Substitutions in a minibinder against acyl carrier protein

The target, a bacterial acyl carrier protein, has the sequence: MTQSISSHLNSVLVEIAAKHSFRLPQEGVKHLLKRDRELLIDVLLQEFSQTGLASDDEPNQRGVEIEQIIDFVGSIADQADSSGD

The starting design is a minibinder of 90 residues: HSNKNYTFRLLSKDGKYLFELRYDGKSGLFIVSEIDRKTGETVLELIFQSANKIEAFAKWTKRRGLLSDDFVDFLKIAAEMAKIIEELLQ

Structure prediction before any mutation:
Amino acid sequence: MTQSISSHLNSVLVEIAAKHSFRLPQEGVKHLLKRDRELLIDVLLQEFSQTGLASDDEPNQRGVEIEQIIDFVGSIADQADSSGD
Amino acid sequence: HSNKNYTFRLLSKDGKYLFELRYDGKSGLFIVSEIDRKTGETVLELIFQSANKIEAFAKWTKRRGLLSDDFVDFLKIAAEMAKIIEELLQ
Repeated sequence: MTQSISSHLNSVLVEIAAKHSFRLPQEGVKHLLKRDRELLIDVLLQEFSQTGLASDDEPNQRGVEIEQIIDFVGSIADQADSSGD
Repeated sequence: HSNKNYTFRLLSKDGKYLFELRYDGKSGLFIVSEIDRKTGETVLELIFQSANKIEAFAKWTKRRGLLSDDFVDFLKIAAEMAKIIEELLQ
């Protein structure tokens, strides 16, 4: 089951991808190969480590947004990998 | 007080990856890396402001199941090494 994300979360994803020089397809992440989805998850983890934790070491608002984006990208990978493998 | 650098490395259990903690004295940042031993390619690079952030990240990613248990175990070790580094810098 593929989840969707809000336009806000999509804009956050685009911002993070651009910051890390990750090229997103115009049609969105559903057209990424498995390898590229894994690379995108790594990019999201890199960003989380840099900006996603508050001073109390819990996820801040950006961290929660990144978590939601990771969940979205992961849901695509689960659907694709389960079907094809 | 100087801009000292620290590096700590561990081999993954299967021997395929080199895990690295690096403290960059100029930036004051910790860099944790997973490096493919065969190619020398950095597979994942995580940047942290403090040892507590490494520990928090390790707990979070373990809950999420996003990284291998072996790398998560290294993150826990890296957090402890980073705490030692922070004490040395005081």

The site combines nonpolar target residues (Leu45, Phe48, Leu53 and Ile70) with polar Gln46 and Ser49 and acidic Asp42, Asp57, Glu67 and Asp71. Most lie in helices, while Leu53 and Asp57 belong to a loop. The binder meets them with its fourth strand, its first helix and the loop after that helix.

All structures and outcomes here are computed predictions, and none comes from an assay. Each variant is built on and compared with the template, meaning the best design so far.

What happens with L44T and W60Y, given that the binder's strand residue Leu44 rests against target Asp42, and its helix residue Trp60 contacts target Leu45, Phe48 and Ile70 and hydrogen-bonds to Glu67? The pair is predicted to destabilize the complex greatly and is dropped. No reliable binding pose emerges. Tyrosine may cover too little of the nonpolar patch, though the smaller threonine could also be responsible.

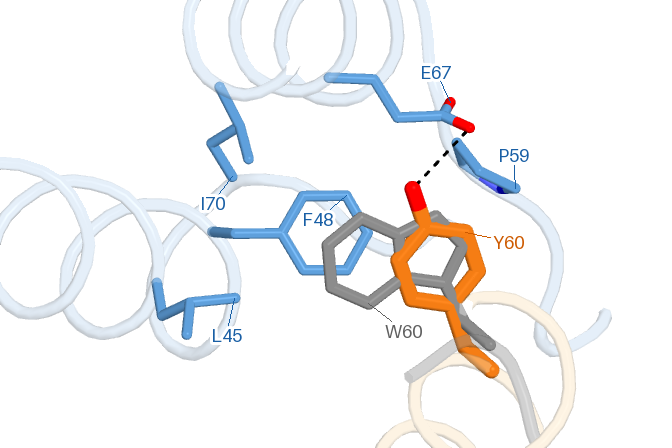
W60Y is shown with target Leu45, Phe48, Glu67 and Ile70, the old side chain in gray, the new in orange and target residues in blue. Only one of the repeated predictions is pictured each time, with dashes for its possible hydrogen bonds; the text goes by what most predictions agree on, which may be fewer bonds.

How does the binder fare with N52S and E87K, when Asn52 in its first helix only grazes target Asp57 and Glu87 in its second has no steady target contact? The variant is superior by the score and becomes the template. Ser52 still only grazes Asp57, and Lys87 gains no lasting partner, so the contacts do not explain the gain.

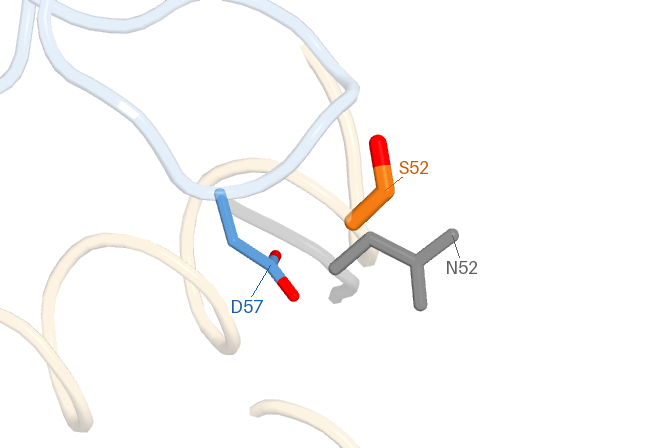
N52S is shown beside target Asp57.

Binder Phe48, on the strand, lies against target Ser49, and binder Leu66, in the loop, against target Ile70, so what follows from F48S with L66I? The variant is far inferior by the score, and the template stands. Ser48 hardly reaches Ser49, while Ile66 touches target Leu45 and Ile70. Binder Leu46, Ala56 and Trp60 lose their respective contacts with target Gln46, Leu53 and Ile70. Removing the ring may loosen the interface, but the loop substitution could contribute.

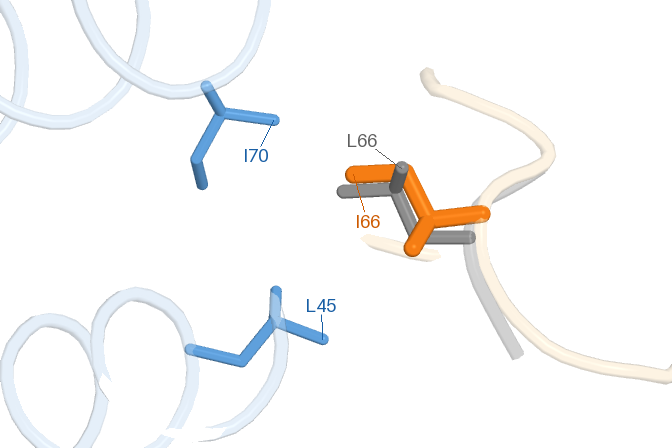
L66I is shown with target Leu45 and Ile70.

What about L46I with F48N, where binder Leu46 spans target Leu45, Gln46 and Ser49, and binder Phe48 also meets Ser49? These strand substitutions are predicted to destabilize the complex and are not kept. Ile46 retains only Leu45, and Asn48 makes marginal contact with Ser49. A side chain that branches near the backbone, paired with a small polar one, probably covers this target helix less well.

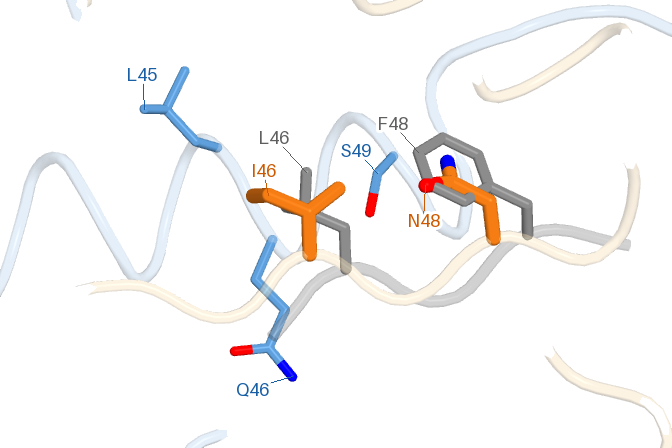
L46I and F48N are shown with target Leu45, Gln46 and Ser49.

In the binder, helix residue Phe57 contacts target Leu45, Phe48 and Ser49, and loop residue Leu67 contacts target Leu45, so what do F57S and L67F do? They leave the variant far inferior by the score and are discarded. The binder cannot be placed confidently on the target. Serine likely leaves a hole in the nonpolar center of the interface, which a ring added in the loop does not make up for.

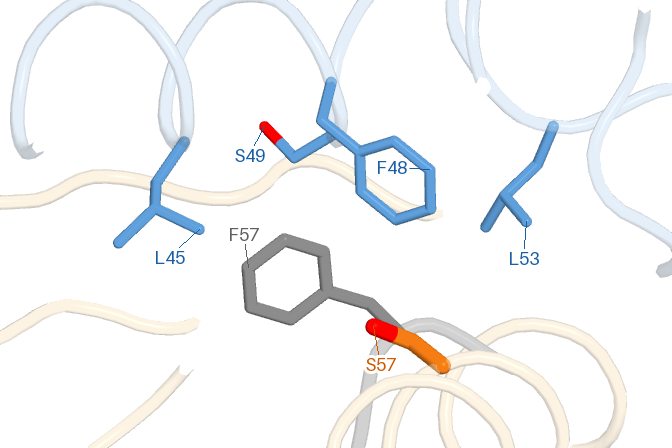
F57S is shown with target Leu45, Phe48, Ser49 and Leu53.

What is the effect of R64Y and M81L, when binder Arg64 in the first helix forms salt bridges with target Glu67 and Asp71, and binder Met81 in the second has no steady target contact? A large destabilization is predicted, so the template is unchanged. Tyr64 touches and hydrogen-bonds to Glu67, but the salt bridges vanish, and binder Ala56 and Trp60 lose some packing. Leu81 does not engage the target, making the loss of positive charge beside the acids the likelier cause.

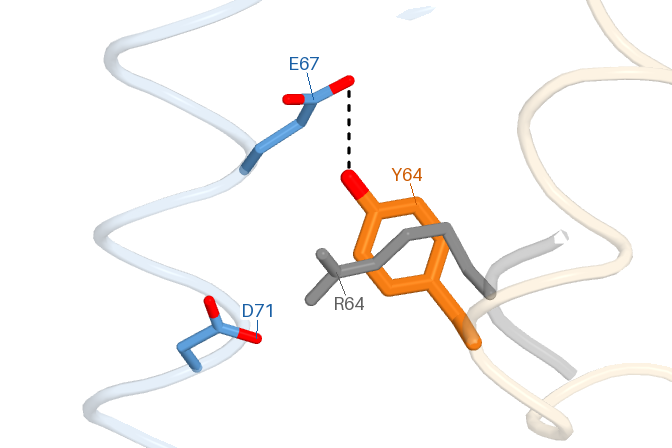
R64Y is shown with target Glu67 and Asp71.

How do A56E and W60K perform in the binder's first helix, where Ala56 sits against target Leu53 and Asp57, and Trp60 against target Leu45, Phe48, Glu67 and Ile70? The variant is far inferior by the score and is set aside. It has no dependable pose. Glutamate may crowd and repel Asp57, and lysine, although attracted to acids, lacks tryptophan's broad nonpolar face.

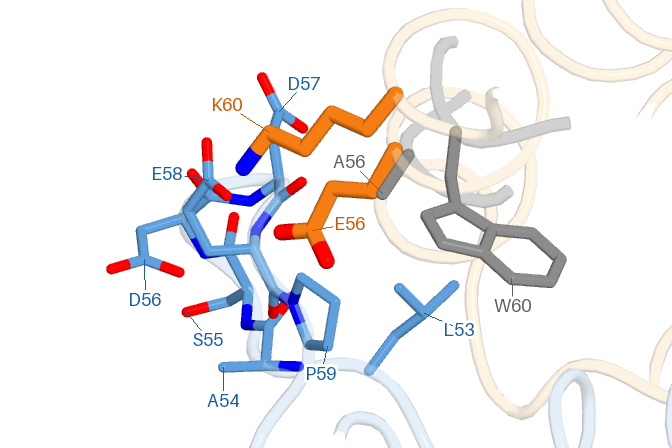
W60K and A56E are shown with the variant laid onto the template's pose, beside target residues Leu53 through Pro59.

What if A56E is paired with W60Y, replacing the same alanine by the target's loop and the same tryptophan on its nonpolar patch? This pair is also predicted to destabilize the complex severely and is not kept. Again the pose is uncertain. An aromatic ring at binder position 60 is not enough in this combination, though neither substitution is tested alone.

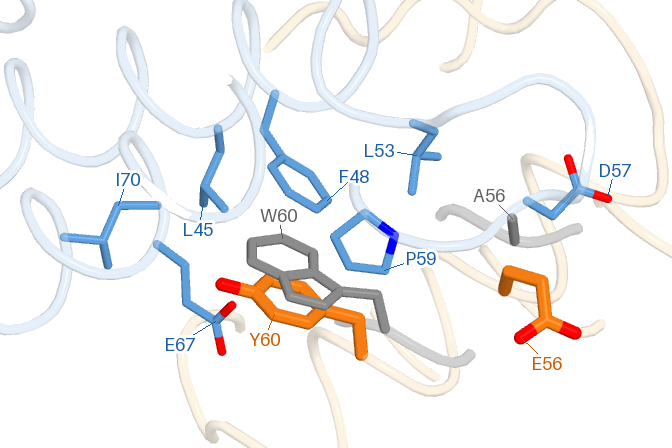
W60Y and A56E are shown with target Leu45, Phe48, Leu53, Asp57, Glu67 and Ile70.

Binder Val43, on the strand, only brushes target Asp42, while binder Leu67 rests on target Leu45, so what comes of V43F with L67Y? By the score the variant is far inferior, and the template stays. Each new ring keeps the old contact, but binder Leu46 loses target Gln46 and Ser49, and binder Phe57 loses target Leu45. The added bulk may push these neighbors out of place.

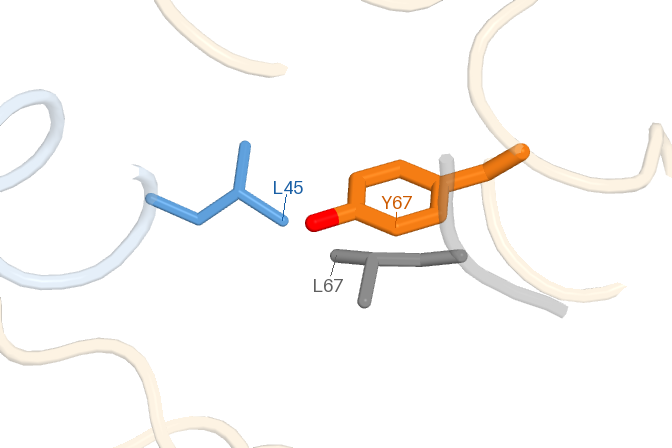
L67Y is shown beside target Leu45.

What do F48S and F57H do, given that both binder phenylalanines touch target Ser49, and Phe57 also reaches target Leu45 and Phe48? They are predicted to destabilize the complex strongly and are dropped. No trustworthy pose is found. Histidine keeps a ring but is smaller and more polar, and together with serine it probably removes too much nonpolar surface.

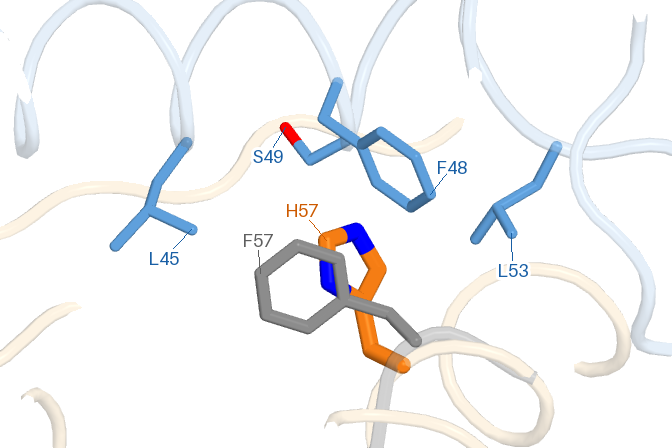
F57H is shown with the variant laid onto the template's pose, near target Leu45, Phe48, Ser49 and Leu53.

Where do K59F and L66K lead, when the binder's helix residue Lys59 has no lasting target contact and its Leu66 touches target Ile70? The variant is about level by the score, so the template is retained. Phe59 finds no steady partner, while Lys66 lies against target Ile41 and Ile70, presumably through the hydrocarbon part of its side chain. Binder Trp60 trades target Leu45 and Ile70 for Pro59 and a hydrogen bond to the Asp57 backbone, and binder Thr61 gains target Phe48. These gains and losses may cancel.

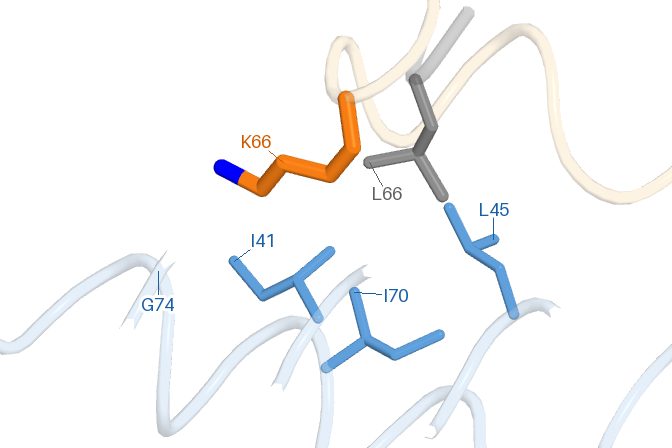
L66K is shown with target Ile41, Leu45, Ile70 and Gly74.

How does L46F with D69E compare, given that binder Leu46 contacts target Leu45, Gln46 and Ser49, and binder Asp69 in the second helix has no steady target partner? Predicted stability is essentially unchanged, and neither substitution is carried forward. Phe46 covers the same target residues, but binder Ile47 loses its backbone hydrogen bond to target Ser49, and binder Arg64 its packing against target Glu67. The ring appears to fit without offering a net benefit.

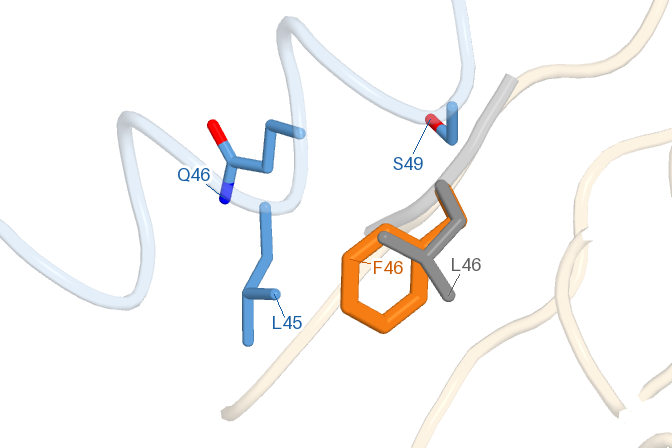
L46F is shown with target Leu45, Gln46 and Ser49.

What results from L44Y and E45D on the binder's strand, where Leu44 contacts target Asp42 and Glu45 only skims target Gln46? The variant is far inferior by the score and is discarded. Tyr44 still contacts Asp42 and Asp45 still skims Gln46, so the contacts leave the drop unexplained. One possibility is that aspartate, which generally suits strands poorly, unsettles this segment.

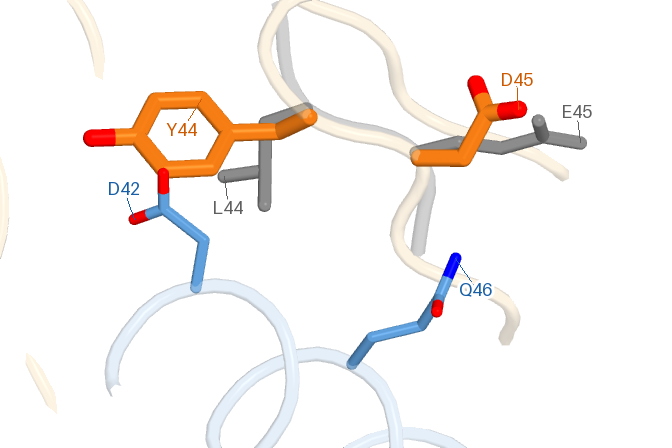
L44Y and E45D are shown with target Asp42 and Gln46.

In the binder's first helix, Ile54 has no steady target contact, and Arg64 pairs with target Glu67 and Asp71, so what happens with I54V and R64K? The pair is predicted to stabilize the complex, and this variant becomes the template. Lys64 keeps the salt bridges and the packing against Glu67, while binder Leu46 loses target Gln46. Keeping the charge plausibly explains why lysine is tolerated, but the contacts do not show why the variant improves.

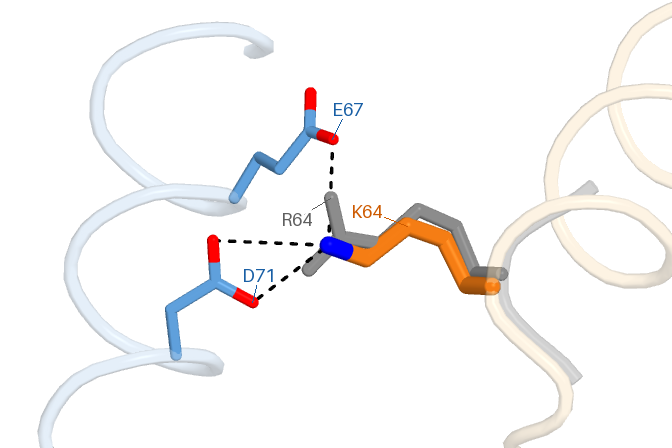
R64K is shown with target Glu67 and Asp71.

What is the effect of Y23R and K76F, when neither Tyr23 in the binder's second strand nor Lys76 in its second helix steadily touches the target? The variant is superior by the score and takes over as the template. Neither new residue makes a lasting target contact, so the interface offers no direct explanation. An effect on the binder's own fold is possible.

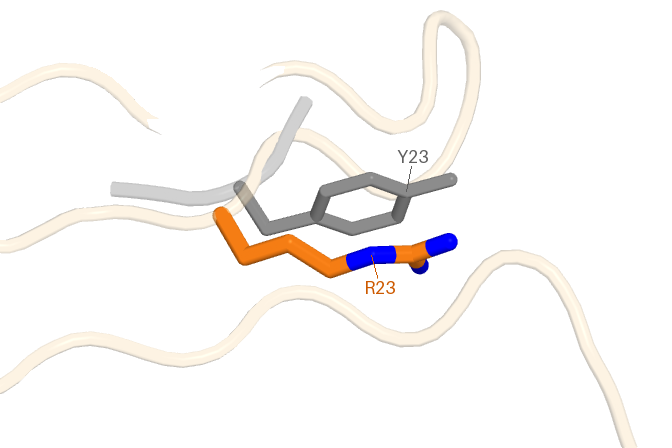
Y23R is shown, with no target residue close enough to draw.

How do L44T and L67R fare, replacing binder leucines that rest on target Asp42 and Leu45, respectively? They are predicted to destabilize the complex greatly and are not adopted. Thr44 only brushes target Asp42 and Gln46, while Arg67 still contacts Leu45. Threonine may be too short to pack well, and arginine may pay a penalty for placing a charge beside a nonpolar surface.

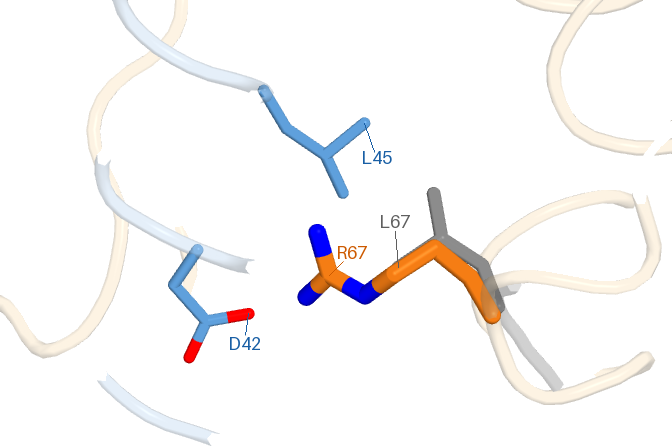
L67R is shown with target Asp42 and Leu45.

The best design overall carries Y23R, N52S, I54V, R64K, K76F and E87K: HSNKNYTFRLLSKDGKYLFELRRDGKSGLFIVSEIDRKTGETVLELIFQSASKVEAFAKWTKRKGLLSDDFVDFLFIAAEMAKIIEKLLQ

It is far superior to the starting design by the score, and its interface is predicted with confidence. In this model, binder Ser52 hydrogen-bonds to target Asp57.

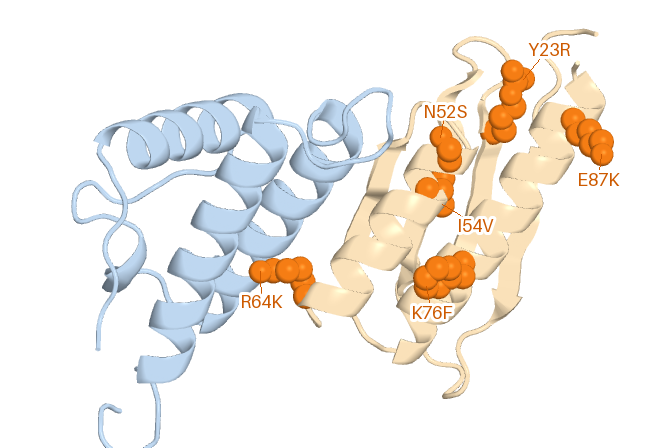
The whole final complex is shown with the target in pale blue, the binder in pale orange and side chains that differ from the start as orange spheres.

The predictions favor a binder that covers target Leu45, Phe48 and Ser49 with large nonpolar side chains. Binder Phe57 and Trp60 form the center, supported by Leu46, Phe48 and Leu67. Along the strand, binder Leu44 rests on target Asp42, and the backbone of binder Ile47 hydrogen-bonds to target Ser49. Around this center, the favored designs complement the target's acids: lysine or arginine at binder position 64 pairs with Glu67 and Asp71, while binder Lys53, which is never varied, pairs with Asp57 beside the small Ser52 and Ala56.

Binder position 46 appears to accept phenylalanine, and position 66, facing target Ile70, appears to accept lysine. Every gain includes a substitution without steady target contact, so the rest of the fold may matter too. Because all substitutions come in pairs, individual preferences remain inferences. With that limit, the predictions favor keeping the binder's aromatic residues at 48, 57 and 60 and its leucines at 44 and 67, while avoiding smaller or more polar replacements for those rings, an acid at 56 and the loss of positive charge at 64.